The starting design was an antibody Fv modelled against RuvA from Bacilli, a subunit of the Holliday junction branch migration complex. Every structure and binding effect described here was computed, not measured. Residues are numbered sequentially along each chain.

Target: MYEYFEGIVTVITPSYIVVDVNGVGYKVYSPTPFAYQKGDKAKIFIEQVVRDTGITLYGFQSEDDKGLFLKLLSVSGIGPKSALAIMAAEDANSLAEAIEQGEVKYLTRFPGVGKKTASQIVLDLKGKLRDYVARLDRQDEEQGNISPALNDALLALIALGYTQKEVDRITTKLEEVNADTADQYIKKGLALLLKK

Starting design: VH: EVQLVESGGGLVQPGGSLRLSCAASGFTRRRHSMSWVRQAPGKGLEWVSLIFDKNGNTYYADSVKGRFTISRDNSKNTLYLQMNSLRAEDTAVYYCARARIGFSMIYFDVWGQGTLVTVSS VL: DIQMTQSPSSLSASVGDRVTITCQASQDINFLLNWYQQKPGKAPKLLIYDASRLHTGVPSRFSGSGSGTDFTFTISSLQPEDIATYYCQQYYGFPFTFGQGTKVEIK

Here is the predicted structure of the unmutated complex.
Amino acid sequence: MYEYFEGIVTVITPSYIVVDVNGVGYKVYSPTPFAYQKGDKAKIFIEQVVRDTGITLYGFQSEDDKGLFLKLLSVSGIGPKSALAIMAAEDANSLAEAIEQGEVKYLTRFPGVGKKTASQIVLDLKGKLRDYVARLDRQDEEQGNISPALNDALLALIALGYTQKEVDRITTKLEEVNADTADQYIKKGLALLLKK
Amino acid sequence: EVQLVESGGGLVQPGGSLRLSCAASGFTRRRHSMSWVRQAPGKGLEWVSLIFDKNGNTYYADSVKGRFTISRDNSKNTLYLQMNSLRAEDTAVYYCARARIGFSMIYFDVWGQGTLVTVSS
Amino acid sequence: DIQMTQSPSSLSASVGDRVTITCQASQDINFLLNWYQQKPGKAPKLLIYDASRLHTGVPSRFSGSGSGTDFTFTISSLQPEDIATYYCQQYYGFPFTFGQGTKVEIK
């Protein structure tokens, strides 16, 4: 059983990558193949699935992502393809929120997820995604997508009763603000929201 | 409602440079991958370039590698295509498009109106 | 590069006719194929993704089928507003490639 590969990414497709490990090219299915570039040296965490039809390798950028995949697979009615489709979702925070609030309709948007399976996802995973979401937020902060102070301010505006749409409307302007603290961002955000 | 508007097209001589812009409204750019697709007059569609939303990884057609650069400006919610060493065969209408990327799923669901680039002496 | 070959290059049909367009890939692309509609002077519009899945808001008279190398796009009952050029597009690998297009006209 492979725990991880460390090698060079030589092929990228919409569903899988090929990782060259000391001259052996392994085909590895990924929820986010475009997170890699050809020629990258990468460490890829592997879940090997052995079936009568062959061996399939699923690969993840972190142990936390692999853990999420395994949690999804543990849900009755979720196979590897559905688990990868859920993990490929554009907005991990919306996924976590939908699970926490029991929003079955949102979950049925994923391939292979009907109403029964969506309800089972909520039942099995409610309260179990907090660490994963926290790590995604740290990754976004480290990559410079948004600052910790800005992120805290956006969450505070939601807590004050503004809708996600209202906050999204002003987020681009807030990104232009040269501020050090969440309080500075909140003050500017409130001013923008009150102007209309 | 998501809307894309291209600009910056025009007439340029071979070997010249041009920068196309694509102004996006109705969505945040951190949530969307974007692509350029071109169409020579009277011809079919040709994919040019793509930028991935999470980490900014970029991908290019072989015909434009080394000459074109896709980029974005977070402060202006704008996608760019810097085109250098232009050739006559680069003459086309250039579309920007939103790329929806999921597991085994990539499609362009929102397109701009296009901007014409003519490379002629 | 994966070459996509459409047939026919053009066709004329009457309102209400069943129209069929084929797309052949130069290698197995599984089901990783989209269909786009482009009306004259307009940007392309997504109709079908994953070979057979209808995009939101697209009329049910449009359908797609196939896998591997051979794909079919069908308009079950041609309407006047369906005058356009139709493109298949693979996304199995880079570079993404389109078919040359099929122009559909009303007799």

The Fv sat around the target's helical F34, which was flanked by heavy-chain F52, Y59, I101 and I106 and light-chain F94. In CDR-H2, heavy-chain N55, N57 and Y59 hydrogen-bonded to the target backbone from F34 to Y36. CDR-H3 reached a second patch, where heavy-chain F103 lay against target S15, Y29, K81, L84 and A85. Heavy-chain R100 formed a salt bridge with target E90, though it also came near the like-charged target R109.

## Mutant 1: heavy-chain 32

The first edit was heavy-chain H32→N, and the prediction was enhanced binding. The histidine in CDR-H1 had only grazed target E90, and the asparagine made no lasting contact. Elsewhere, heavy-chain R29 settled against target E90 and heavy-chain F52 against target T32. Any benefit was probably indirect, perhaps from a smaller side chain letting the loops adjust. This mutant became the incumbent.

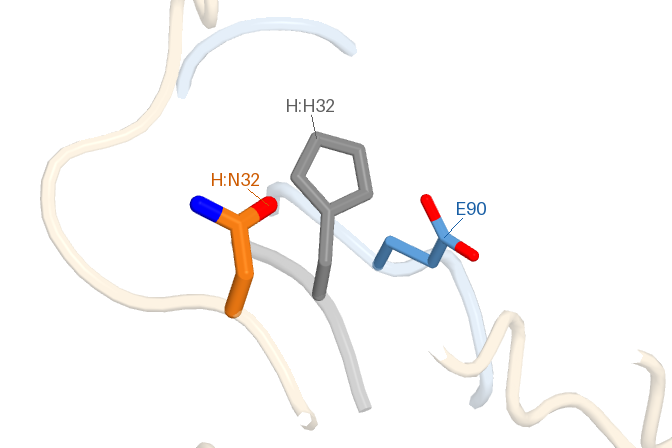
Heavy-chain H32→N beside target E90, with the old side chain in gray, the new one in orange and the target in blue. In every panel, a dashed line is a polar contact in that particular model; the text counts only contacts that most of the models share.

## Mutant 2: heavy-chain 31, light-chain 53

Modelling heavy-chain R31→H with light-chain R53→L suggested poorer binding. Heavy-chain R31 had touched target D140 and N145, forming a salt bridge with D140 and a hydrogen bond to Q143; the shorter, mostly neutral histidine kept none of this. The light-chain leucine lost the arginine's faint contact with target R109 and P111. The pose also shifted, and heavy-chain F52 left target T32. The cost could not be assigned to either edit, and neither was kept.

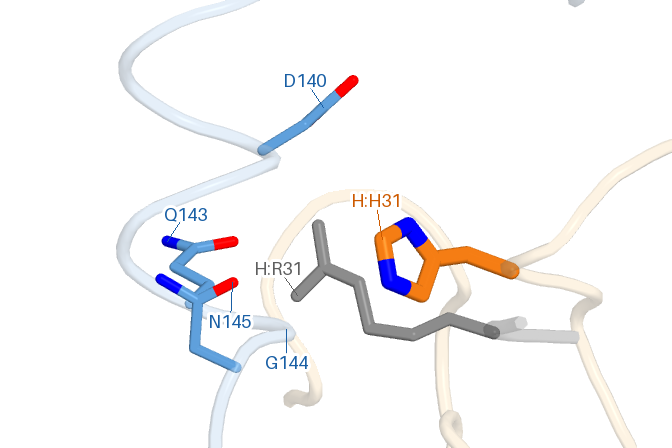
Heavy-chain R31→H with target D140, Q143, G144 and N145.

## Mutant 3: heavy-chain 104

The heavy-chain S104→E change was predicted to help binding. The serine in CDR-H3 had contributed a backbone-to-backbone hydrogen bond with target P14. Glutamate rested against target S15 and reached K81 for a salt bridge. Its length and negative charge plausibly suited that spot, outweighing the loss of contact between heavy-chain F52 and target T32. The edit was carried forward.

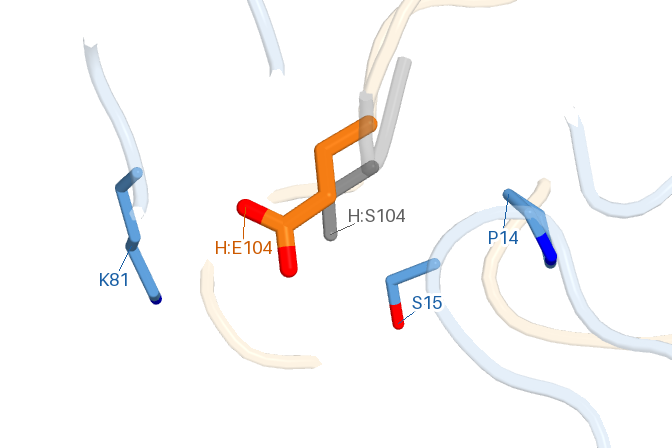
Heavy-chain S104→E near target P14, S15 and K81.

## Mutant 4: heavy-chain 101, light-chain 92

With heavy-chain I101→V and light-chain Y92→N, the modelled complex seemed about as tightly bound. Valine, one carbon smaller but still hydrophobic, held the contact with target F34. The light-chain tyrosine had merely skimmed target T13, P14 and Y16, and asparagine skimmed only P14, so little appeared to be at stake. Heavy-chain K54 and F103 picked up target T32 and Y29, respectively, without a net gain. The incumbent stood.

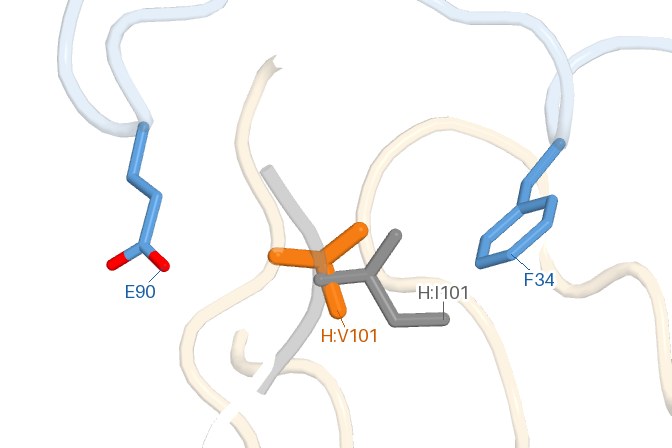
Heavy-chain I101→V with target F34 and E90.

## Mutant 5: heavy-chain 101

Next came heavy-chain I101→E, for which the prediction was sharply reduced binding. Isoleucine had lain against target F34, but the glutamate mutant could not be placed reliably, leaving no new contacts to read. A likely reason was the cost of stripping water from a carboxylate beside a phenyl ring, where valine had been acceptable. The edit was dropped.

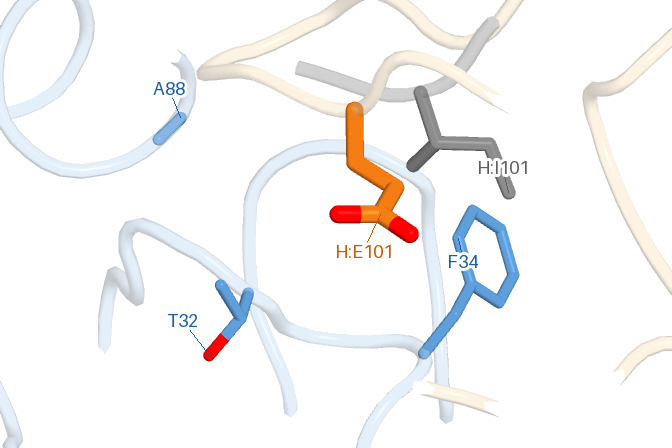
Heavy-chain I101→E with target T32, F34 and A88.

## Mutant 6: heavy-chain 30 and 103

Evaluating heavy-chain R30→V with F103→V pointed to poorer predicted binding. The arginine's marginal contacts with target G144, N145 and E175 vanished. Heavy-chain F103 had spanned target S15, S30, K81, L84 and A85, whereas valine reached only S15, P31 and L84, and neighbouring heavy-chain E104 lost its salt bridge to target K81. Gains elsewhere, including a bridge from heavy-chain R31 to target D140, did not compensate. An underfilled patch seemed the likelier cause, although the edits were not separated. Both were discarded.

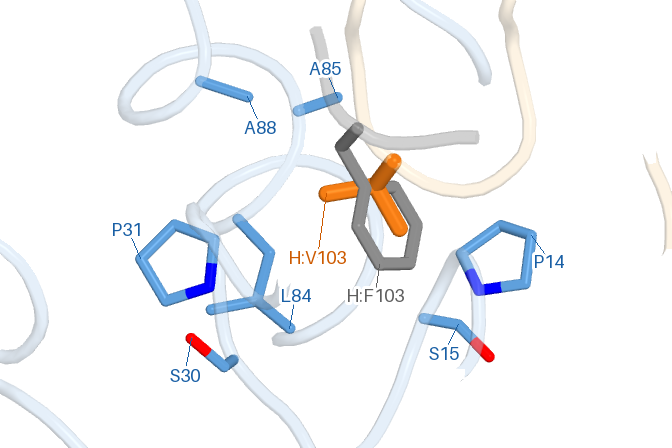
Heavy-chain F103→V among target S15, S30, P31, L84 and A85.

## Mutant 7: heavy-chain 53 and 104

Together, heavy-chain D53→N and E104→Y were predicted to hurt binding badly. The aspartate had only brushed target N145, while the glutamate had met target S15 and paired with K81. The mutant gave no trustworthy pose. Trading the acid at 104 for a bulky neutral ring may have been responsible, but the aspartate could also have been shaping CDR-H2. The incumbent was retained.

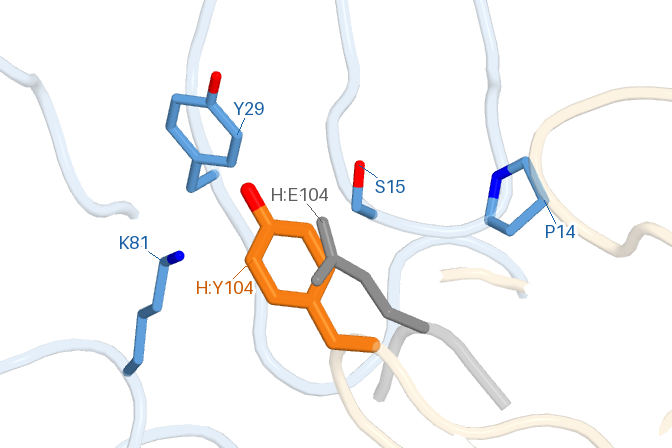
Heavy-chain E104→Y near target P14, S15, Y29 and K81.

## Mutant 8: heavy-chain 52

With heavy-chain F52→L, the complex seemed more loosely bound in the model. Phenylalanine had covered target F34 and A35; leucine reached only F34. The effect spread, as heavy-chain Y59 lost its hydrogen bond to the backbone of target F34 and heavy-chain I101 lost contact with that residue. Hydrophobicity alone was apparently insufficient, and the flat ring may have helped seat its neighbours. Leucine was not adopted.

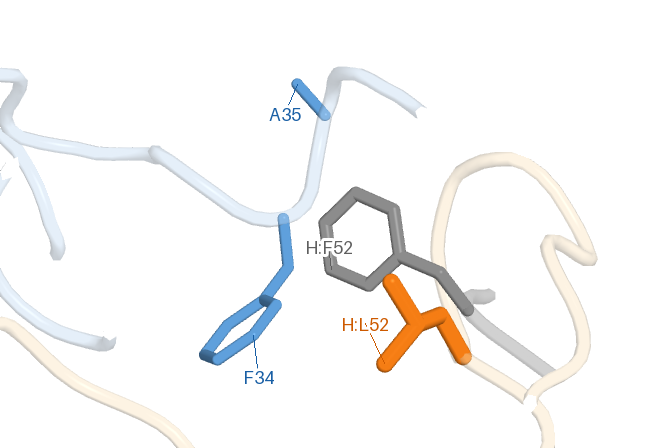
Heavy-chain F52→L beside target F34 and A35.

## Mutant 9: heavy-chain 52

The same position was tried as heavy-chain F52→K, and the computed verdict was greatly reduced binding. Where the ring had rested on target F34 and A35, there was now no dependable pose to inspect. Lysine presumably both removed the aromatic surface and brought a charge to a nonpolar patch. The incumbent stayed.

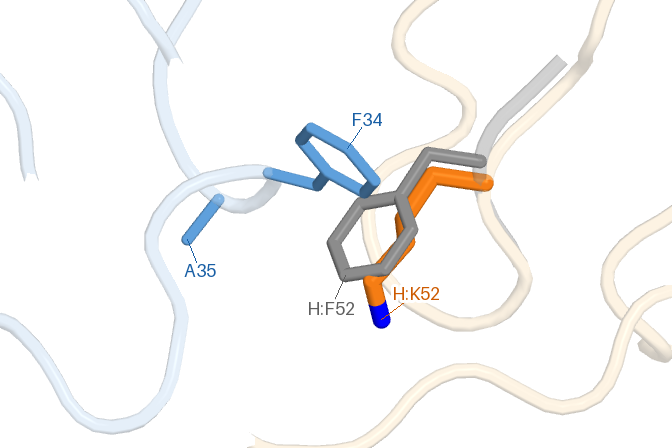
Heavy-chain F52→K with target F34 and A35.

## Mutant 10: heavy-chain 52, light-chain 30

Modelling heavy-chain F52→Y with light-chain N30→D suggested better binding. Tyrosine preserved the ring's contacts with target F34 and A35, and neither light-chain residue engaged the target consistently. The gains lay elsewhere: heavy-chain R31 bridged to target D140, heavy-chain K54 met target T32, and the backbone of heavy-chain I101 hydrogen-bonded to target E90. The contacts did not reveal which edit brought this about. Both entered the incumbent.

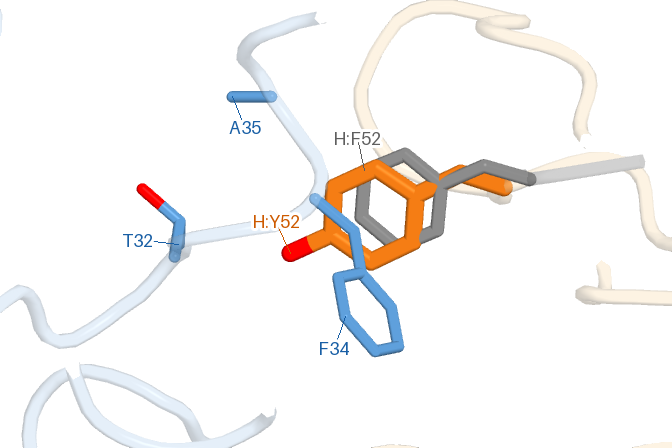
Heavy-chain F52→Y with target T32, F34 and A35.

## Mutant 11: heavy-chain 102 and 103

The combination of heavy-chain G102→W and F103→Y was predicted to hurt binding. Glycine had lain just within reach of target P14 and A88, and tryptophan extended to target R109 and F110. Tyrosine kept the phenylalanine's contacts with target S15, K81, L84 and A85. Light-chain L32 gained target P14, but heavy-chain R29 lost a salt bridge to target E90. The loop may have needed glycine's flexibility, or the added hydroxyl may have been awkward to bury; the contacts did not settle it. Neither edit survived.

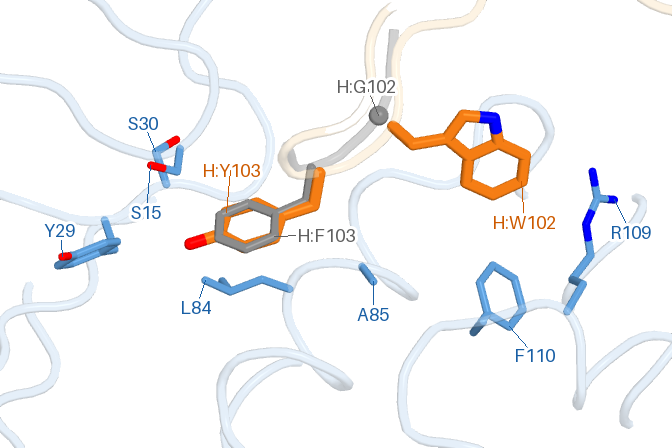
Heavy-chain G102→W and F103→Y with target S15, L84, A85, R109 and F110.

## Mutant 12: light-chain 32 and 96

With light-chain L32→F and F96→W, the predicted complex seemed more tightly bound. Leucine had made no consistent contact, but phenylalanine reached target P14. At 96, tryptophan turned a glancing touch on target F34 into real packing. Light-chain Y91 also closed on target P14 and heavy-chain F103 on target S30, while heavy-chain R30 lost a salt bridge to target E175. The larger aromatics probably filled gaps beside the two target rings, though their shares were unresolved. Both were carried forward.

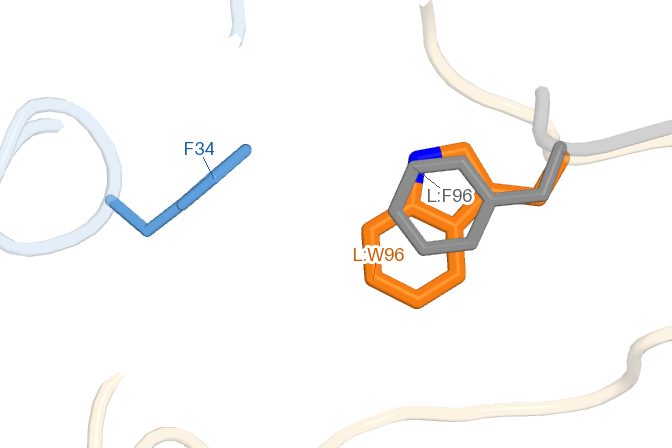
Light-chain F96→W beside target F34.

## Mutant 13: heavy-chain 30 and 101

Heavy-chain R30→Y was paired with I101→L, and the prediction was little change in binding. Tyrosine gave up the arginine's salt bridge to target D140, and heavy-chain R29 came away from target E90 and D91. Leucine maintained contact with target F34, as valine had. This suggested that position 101 accepted several aliphatic shapes and that the CDR-H1 contacts counted for little. The incumbent was unchanged.

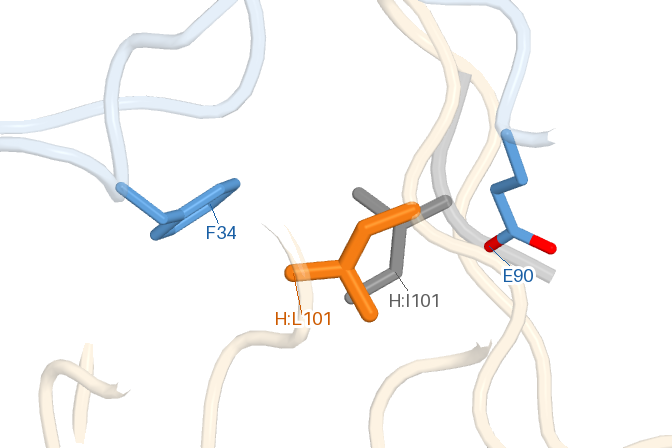
Heavy-chain I101→L with target F34 and E90.

## Mutant 14: heavy-chain 31

Modelling heavy-chain R31→H on its own suggested essentially unchanged binding. The salt bridge to target D140 gave way to histidine resting against target N145. Solvent-exposed ion pairs often contribute little, which may have applied here. The decline in mutant 2 could therefore have come from its light-chain edit or its different background. Arginine stayed.

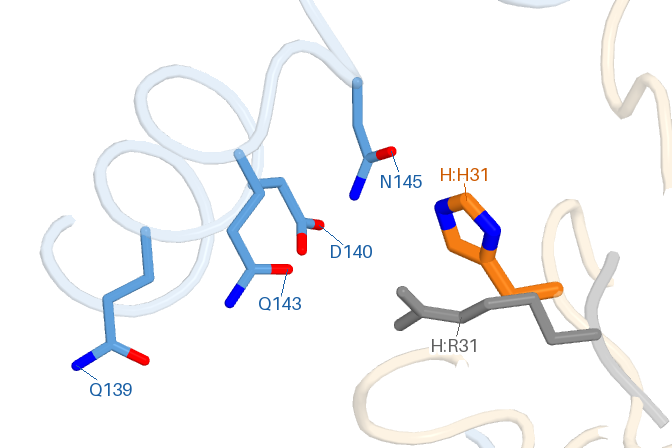
Heavy-chain R31→H near target Q139, D140, Q143 and N145.

## Mutant 15: heavy-chain 52

The heavy-chain Y52→S change was expected from the model to hurt binding. Tyrosine had covered target F34 and A35, whereas serine scarcely reached F34. Heavy-chain K54 also lost a hydrogen bond to the backbone of target A89, and heavy-chain R29 left target E90 and D91. Together with the leucine and lysine results, this implied that the ring mattered, and a hydroxyl could not stand in for it. The edit was rejected.

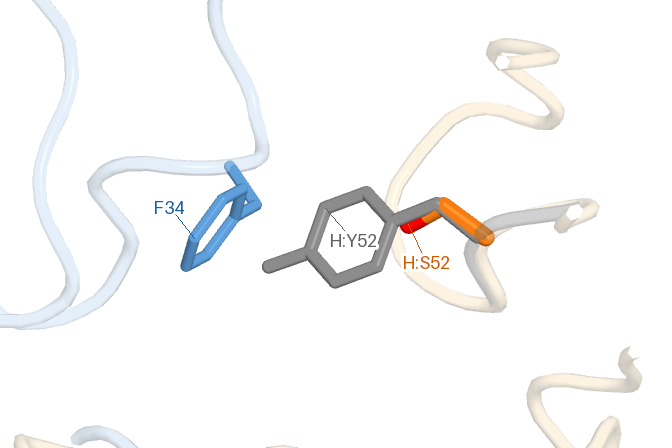
Heavy-chain Y52→S beside target F34, with the old binder superposed on the new pose.

## Mutant 16: heavy-chain 30 and 59

With heavy-chain R30→W and Y59→Q, the modelled complex seemed just about as tightly bound. Tryptophan forfeited the salt bridge to target D140. Tyrosine had touched target F34 and Q37 and hydrogen-bonded to the backbone of F34 and Y36; glutamine made only a hydrogen bond to Q37. Heavy-chain N57 traded its bond to the target A35 backbone for one to Q37, light-chain Y92 gained target T13, and heavy-chain R29 lost target E90 and D91. The new contacts may have offset the losses. The incumbent remained.

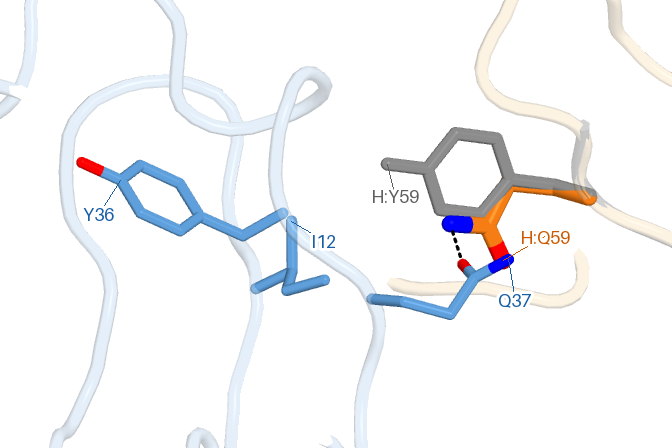
Heavy-chain Y59→Q with target I12, Y36 and Q37, the old binder superposed on the new pose.

## The resulting design

The best design overall was mutant 12, carrying heavy-chain H32→N, F52→Y and S104→E and light-chain N30→D, L32→F and F96→W. It was predicted to bind far better than the start, with a confidently modelled interface.

Final design: VH: EVQLVESGGGLVQPGGSLRLSCAASGFTRRRNSMSWVRQAPGKGLEWVSLIYDKNGNTYYADSVKGRFTISRDNSKNTLYLQMNSLRAEDTAVYYCARARIGFEMIYFDVWGQGTLVTVSS VL: DIQMTQSPSSLSASVGDRVTITCQASQDIDFFLNWYQQKPGKAPKLLIYDASRLHTGVPSRFSGSGSGTDFTFTISSLQPEDIATYYCQQYYGFPWTFGQGTKVEIK

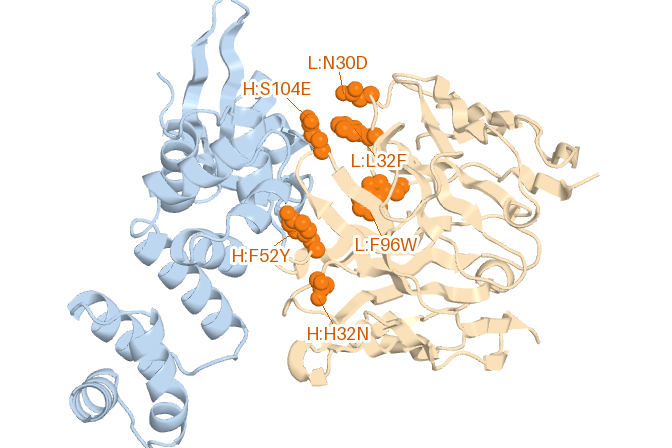
The final complex, with the target in pale blue, the binder in pale orange and the side chains that differ from the start as orange spheres.

## What the target wanted

Above all, the predictions favored a nonpolar enclosure for target F34: phenylalanine or tyrosine at heavy-chain 52 and an aliphatic residue at heavy-chain 101, backed by heavy-chain I106 and light-chain F94. Larger aromatics at light-chain 32 and 96, facing target P14 and F34 respectively, were favored as a pair. Heavy-chain N55, N57 and Y59 gripped the adjoining target backbone, although glutamine at 59 was tolerated in a double mutant.

At the patch around target S15, K81 and L84, the models favored keeping heavy-chain G102 and F103, judging from paired edits, and placing glutamate at heavy-chain 104. That glutamate's bridge to target K81 did not persist in the final model, where it contacted target S15 and kept a backbone bond to P14, so its value may have gone beyond charge. The arginines at heavy-chain 30 and 31 looked replaceable despite their salt bridges to target D140.

The predictions argued most clearly against lysine at heavy-chain 52 and glutamate at heavy-chain 101, both charges beside target F34, and against giving up the ring at 52. Changing heavy-chain D53 and E104 together to neutral residues was also strongly disfavored.